Biochemist: What is the target, and where does the binder sit?

Structural biologist: It is a CDP-alcohol phosphatidyltransferase from Eggerthellales, possibly just one domain. An 82-residue helical minibinder lies against a patch of strand, loop and helix. Every structure and outcome here is computed, and none is measured.

Biochemist: The target sequence is: MGRQSDEALKLADIDELIHYLMQNHSAYMQWSEVTYYLTDANDIYWRAQNTNELNEKGHFVDCSELIASIREFVDLPFMEGNRSIRDVFDEATFYASVKIDGQGTPVPVI

The starting binder is: HLAAVDPAVRRRVEEHLAPRRDALREAARRLYGDGVDVEAAADYLYAIGFELLVQVVADQGIDDPARIDRLFDSWIRRLLSQ

This is the structural model for those sequences.
Amino acid sequence: MGRQSDEALKLADIDELIHYLMQNHSAYMQWSEVTYYLTDANDIYWRAQNTNELNEKGHFVDCSELIASIREFVDLPFMEGNRSIRDVFDEATFYASVKIDGQGTPVPVI
Amino acid sequence: HLAAVDPAVRRRVEEHLAPRRDALREAARRLYGDGVDVEAAADYLYAIGFELLVQVVADQGIDDPARIDRLFDSWIRRLLSQ
């Protein structure tokens, strides 16, 4: 839906990430040279998508199960080495999802 | 009412949720305690969960019964983890 912001989010811990996701519904996470799109489905479930993989419709491919609890989601081991978002939090960099408006200005995707 | 959904999707979800009524009663007991009619509360949770699952199954294009079961179980776990 949007694009990755230029500046990284300043998230002090996993609880700040959880609060950010609940408020903003999506974020990009870069870890191990992969950028993941973290987002909800129907405001009910959470999932991760690998932004380097597109399906035939041009959408990001899901690389995790759909999980209703965000606290369970951050512990879901969907990455290399059975790593979860919590496991890689200190190594990862997070970015907002933004879109470019009709004047070329980045604005939040909300 | 949520957006219209293919009747076949609604039937698939119903077939998977109807046998799970005991899980909904248990969720109702834990959420609302002794002060409410557990059957009425379970009926309410069923109605909400059914419509939510129908929409998700339709939007995500899920036709695998095992995935529908996992979606329901995940939703129940969220309710219980409050």
């Amino acid at each position: 839906m949007g694009r990755q912001s230029d500046e990284a989010l300043k998230l002090a811990d996993i609880d700040e990430l959880i609060h950010y996701l609940m408020q903003n519904h999506s974020a990009y996470m870069q870890w191990s040279e992969v950028t993941y799109y973290l987002t909800d489905a129907n405001d009910i479930y959470w999932r991760a998508q690998n932004t380097n993989e597109l399906n035939e419709k041009g959408h990001f491919v899901d690389c995790s199960e759909l999980i209703a609890s965000i606290r369970e989601f951050v512990d879901l081991p969907f990455m290399e080495g059975n790593r979860s978002i919590r496991d890689v939090f200190d190594e990862a960099t997070f970015y907002a999802s933004v879109k470019i408006d009709g004047q070329g200005t980045p604005v939040p995707v909300i | 009412h949520l957006a219209a959904v293919d009747p076949a999707v609604r039937r698939r979800v119903e077939e998977h949720l109807a046998p799970r009524r005991d899980a909904l009663r248990e969720a109702a007991r834990r959420l609302y305690g002794d002060g409410v009619d557990v059957e009425a509360a379970a009926d309410y949770l069923y109605a909400i969960g059914f419509e939510l699952l129908v929409q998700v199954v339709a939007d995500q294009g899920i036709d695998d019964p095992a995935r529908i079961d996992r979606l329901f179980d995940s939703w129940i776990r969220r309710l219980l983890s409050q």

Which residues meet?

Structural biologist: The binder's second helix faces target N42, I44, Y45 and R47. Its third reaches I44, Y45, the loop from E65 to S69, and E72. Each mutant is compared with the parent, the best design so far.

Biochemist: What about D59Q? Binder D59 packs against target N42 and hydrogen-bonds to it.

Structural biologist: Predicted binding is essentially unchanged, so the parent stays. Q59 keeps the hydrogen bond, though binder Q60 loses its own to N42. The charge seems dispensable.

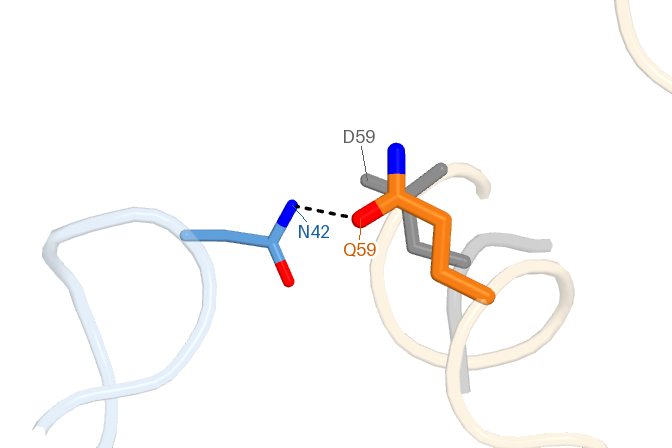
D59Q beside target N42, with the old side chain gray, the new one orange and target residues blue. In every panel, a dashed line is a polar contact in that particular model; the discussion ignores those that don't recur across predictions.

Biochemist: And L71F? Binder L71 rests on target Y45 and L66, with a backbone hydrogen bond to Y45.

Structural biologist: It ranks far worse, with no reliable placement on the target. A rigid ring may not fit there.

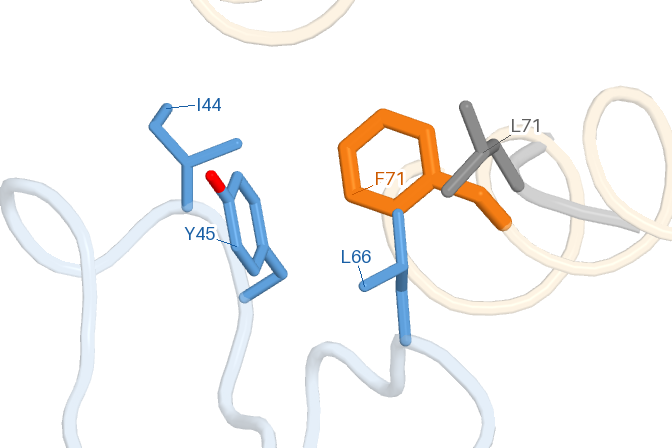
L71F with target I44, Y45 and L66.

Biochemist: Take Q60N with L71M. Binder Q60 hydrogen-bonds to target N42 and R47, and L71 sits on Y45 and L66.

Structural biologist: This mutant is predicted to bind better and becomes the parent. N60 bonds only to R47, while M71 preserves leucine's contacts. Binder V56 gains target A41, binder S74 gains I67, and binder R67 forms a salt bridge with D62. Flexible methionine may settle more comfortably, but either edit could be responsible.

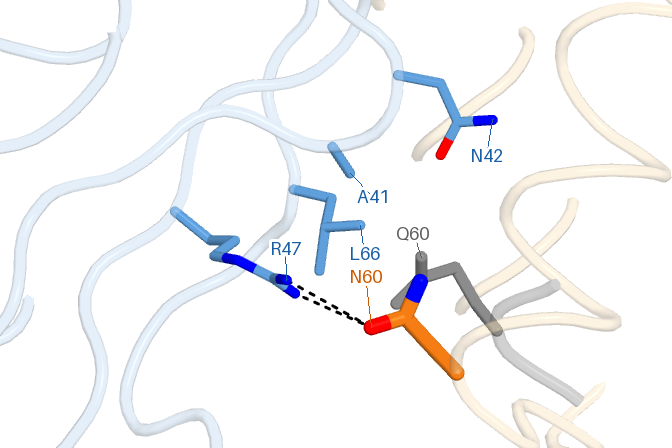
Q60N with target A41, N42, R47 and L66.

Biochemist: How about L52F with D59Y? Binder L52 touches target I44, and D59 bonds to N42.

Structural biologist: The modelled interaction gets much weaker. F52 contacts N42 and I44, but Y59 gives up the hydrogen bond and only grazes target K57 and H59. Binder V56, S74 and W75 lose packing against Y45, I67 and A68 respectively, so the added bulk may shift the helices.

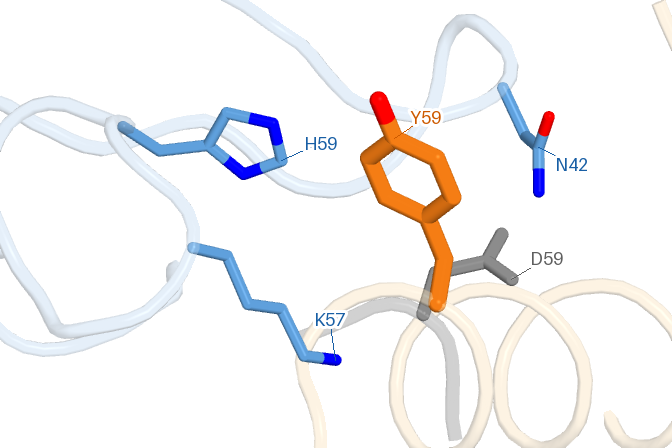
D59Y with target N42, K57 and H59.

Biochemist: What of M71F with R77Y? Binder M71 lies on target Y45 and L66, and R77 makes a salt bridge with E72.

Structural biologist: Predicted binding is sharply reduced, and no convincing complex emerges. Tyrosine cannot replace the charge, though the earlier phenylalanine result suggests F71 could be enough to explain it.

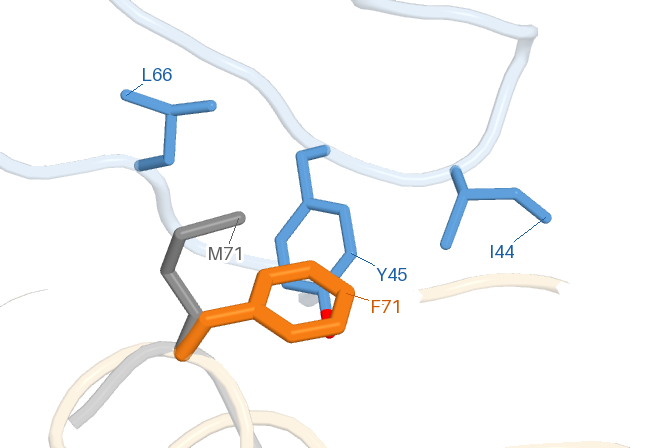
M71F overlaid on the parent's pose, with target I44, Y45 and L66.

Biochemist: And M71W alone, at that same contact with target Y45 and L66?

Structural biologist: It is predicted to bind far worse, with no dependable pose. Tryptophan is larger still, which supports the idea of limited room.

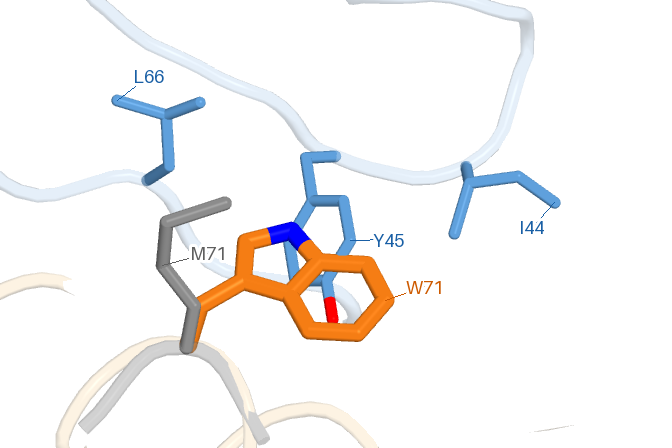
M71W overlaid on the parent's pose, with target I44, Y45 and L66.

Biochemist: Consider L52V with M71L, changing the binder residues against target I44 and against Y45 and L66.

Structural biologist: The pair ranks much worse, and its position is uncertain. Valine may be too short to reach I44. Leucine served at 71 in the starting design, but could suit this parent less.

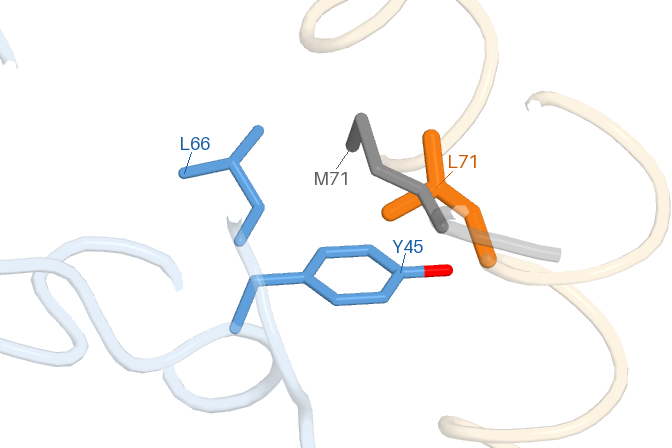
M71L with target Y45 and L66.

Biochemist: What does S74T do? Binder S74 touches target I67 and hydrogen-bonds to the backbone of A68.

Structural biologist: Predicted binding is greatly reduced, without a trustworthy pose. Threonine keeps the hydroxyl, but its extra methyl probably crowds the target loop, and branching near the backbone is less favorable in a helix.

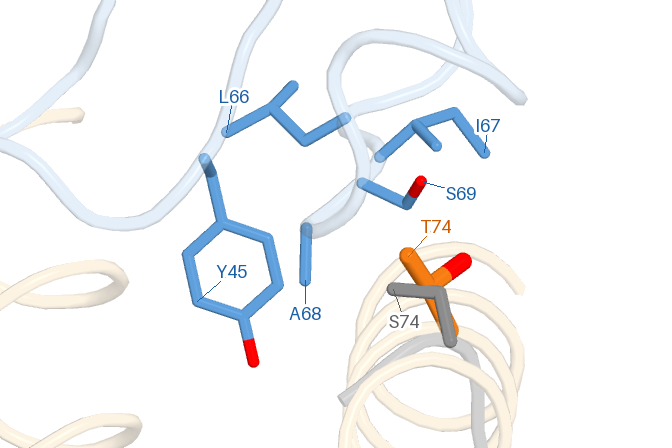
S74T overlaid on the parent's pose, with target Y45, L66, I67, A68 and S69.

Biochemist: And R77E, at the binder's salt bridge to target E72?

Structural biologist: The modelled interaction becomes far weaker. E77 scarcely reaches E72. An attractive pair has become two negative charges, the likely cause.

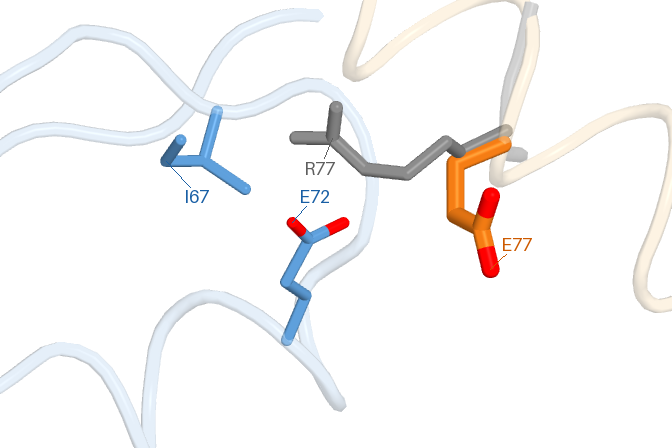
R77E with target I67 and E72.

Biochemist: What about R67M? Binder R67 forms a salt bridge with target D62.

Structural biologist: Predicted binding is improved, and M67 is carried forward. The bridge is gone, and methionine only brushes target L66. Binder V56 also loses its packing on A41, as does binder R70 on E65. The contacts don't explain the gain.

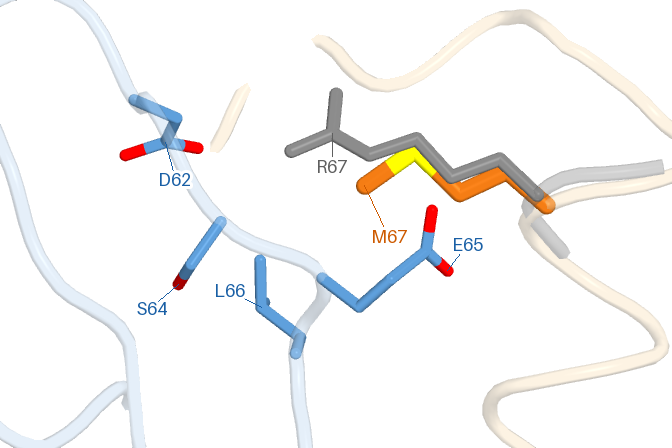
R67M with target D62, S64, E65 and L66.

Biochemist: Take L52I with M71F. Binder L52 still meets target I44, and M71 meets Y45 and L66.

Structural biologist: This ranks far below the parent, with no credible placement. F71 is again the suspect, so we learn little about isoleucine at 52.

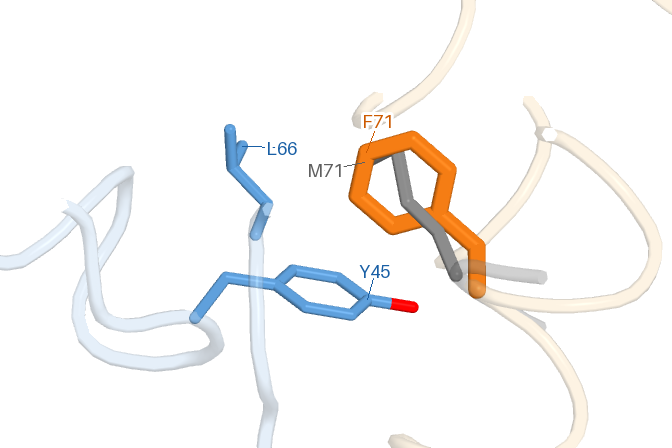
M71F overlaid on the parent's pose, with target Y45 and L66.

Biochemist: And R70Y with W75F? Binder R70 has a salt bridge to target E65, and W75 lies against A68.

Structural biologist: That mutant is predicted to bind much worse, and its pose is unresolved. Losing the charge pair is a plausible cause, but the changed ring at 75 could contribute.

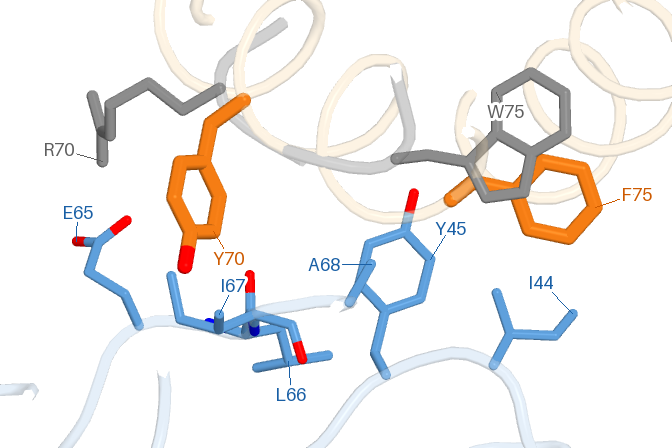
W75F and R70Y overlaid on the parent's pose, with target I44, Y45, E65, L66, I67 and A68.

Biochemist: How about L53M with M71F? Binder L53 just grazes target Y45, while M71 packs against Y45 and L66.

Structural biologist: Predicted binding is heavily reduced, and the binder has no clear seat. That matches the other F71 mutants and leaves L53M's own effect unknown.

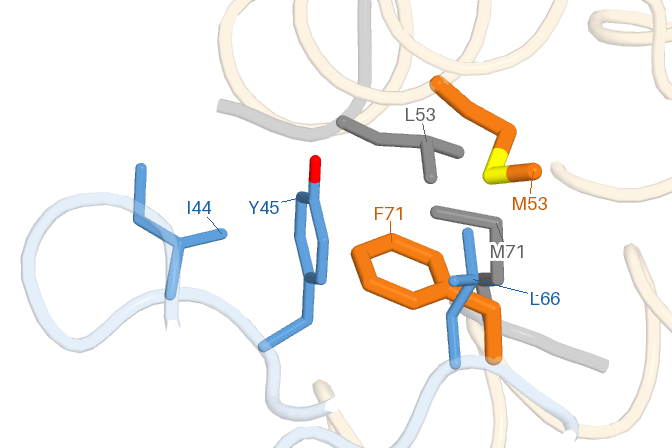
M71F and L53M with target I44, Y45 and L66.

Biochemist: What of L53Q with R77Q, at the binder's light contact with target Y45 and its bridge to E72?

Structural biologist: It ranks far worse. Q53 packs on Y45 and hydrogen-bonds to it, binder N60 bonds to N42, and binder W75 gains I44 and Y45. However, Q77 holds no lasting contact, and binder R78 leaves S69. The lost salt bridge may outweigh the additions, consistent with R77E.

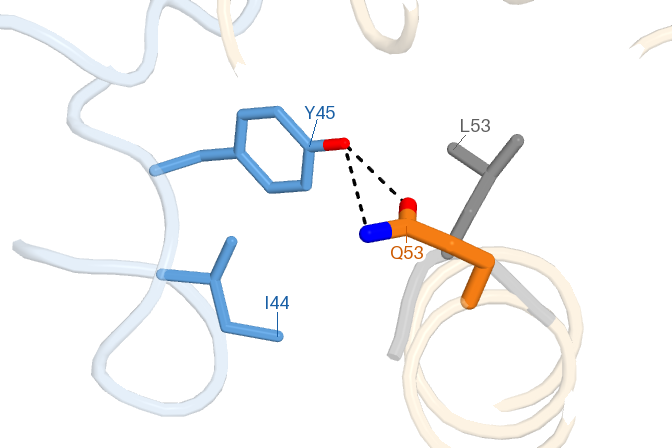
L53Q with target I44 and Y45.

Biochemist: And I62M with M71L? Binder I62, in a loop, skims target L66, and M71 rests on Y45 and L66.

Structural biologist: The modelled interaction gets much weaker, with no reliable arrangement. Both mutants restoring leucine fare badly, hinting that methionine matters at 71, though each carries another edit.

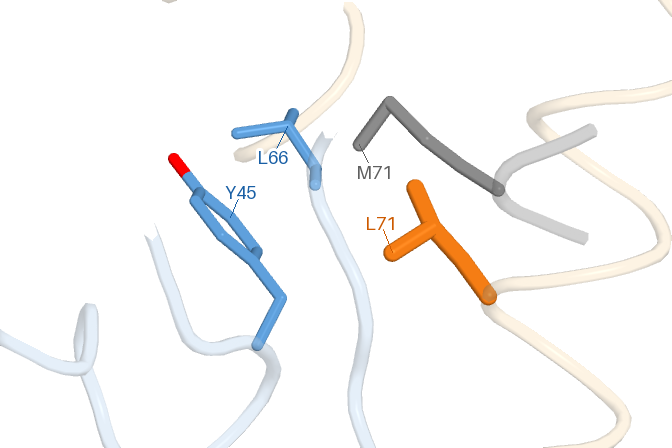
M71L with target Y45 and L66.

Biochemist: What about D59N with W75M? Binder D59 hydrogen-bonds to target N42, and W75 packs on A68.

Structural biologist: The pair is predicted to bind better and becomes the parent. N59 packs against N42 without the hydrogen bond, and M75 reaches Y45 as well as A68. A flexible chain may fit this surface better than a ring, but neither edit is isolated.

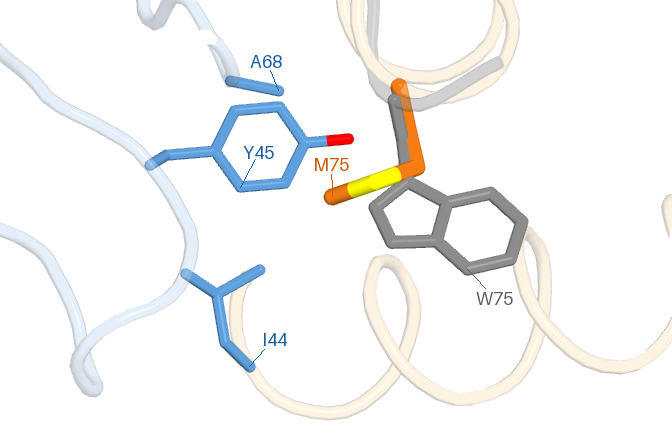
W75M with target I44, Y45 and A68.

Biochemist: Which design is best overall?

Structural biologist: That one, carrying D59N, Q60N, R67M, L71M and W75M. It ranks far better than the start, and its predicted interface is confident.

Its sequence is: HLAAVDPAVRRRVEEHLAPRRDALREAARRLYGDGVDVEAAADYLYAIGFELLVQVVANNGIDDPAMIDRMFDSMIRRLLSQ

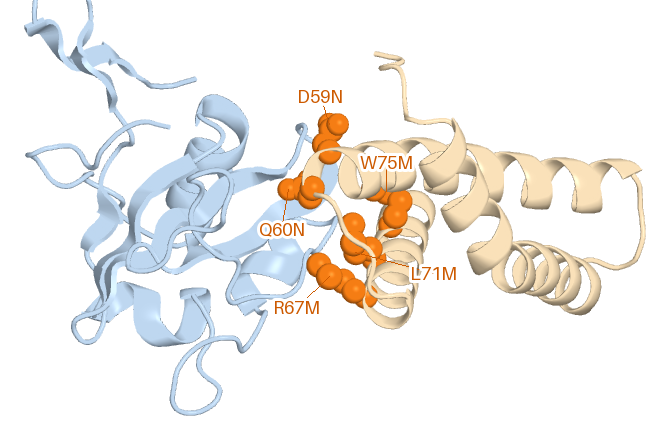
The final complex, with the target pale blue, the binder pale orange and side chains that differ from the start as orange spheres.

Biochemist: So what does this target want?

Structural biologist: The predictions favor nonpolar, non-aromatic side chains over target I44, Y45, L66 and A68, supplied by binder L52, V56, M71 and M75. They favor a small serine at 74, bonding to the A68 backbone, and arginines at 70 and 77, facing E65 and E72, with firmer evidence for 77. Binder R78 bonds to the I44 and A68 backbones, although it is never varied. Asparagines at 59 and 60 suit target N42 and R47, and methionine at 67 is preferred to the arginine bridging to D62.

The predictions argue against rings at 71, threonine at 74 and losing the positive charge at 77. Replacing L52 or putting tyrosine at 59 also looks risky, though those edits appear only in pairs.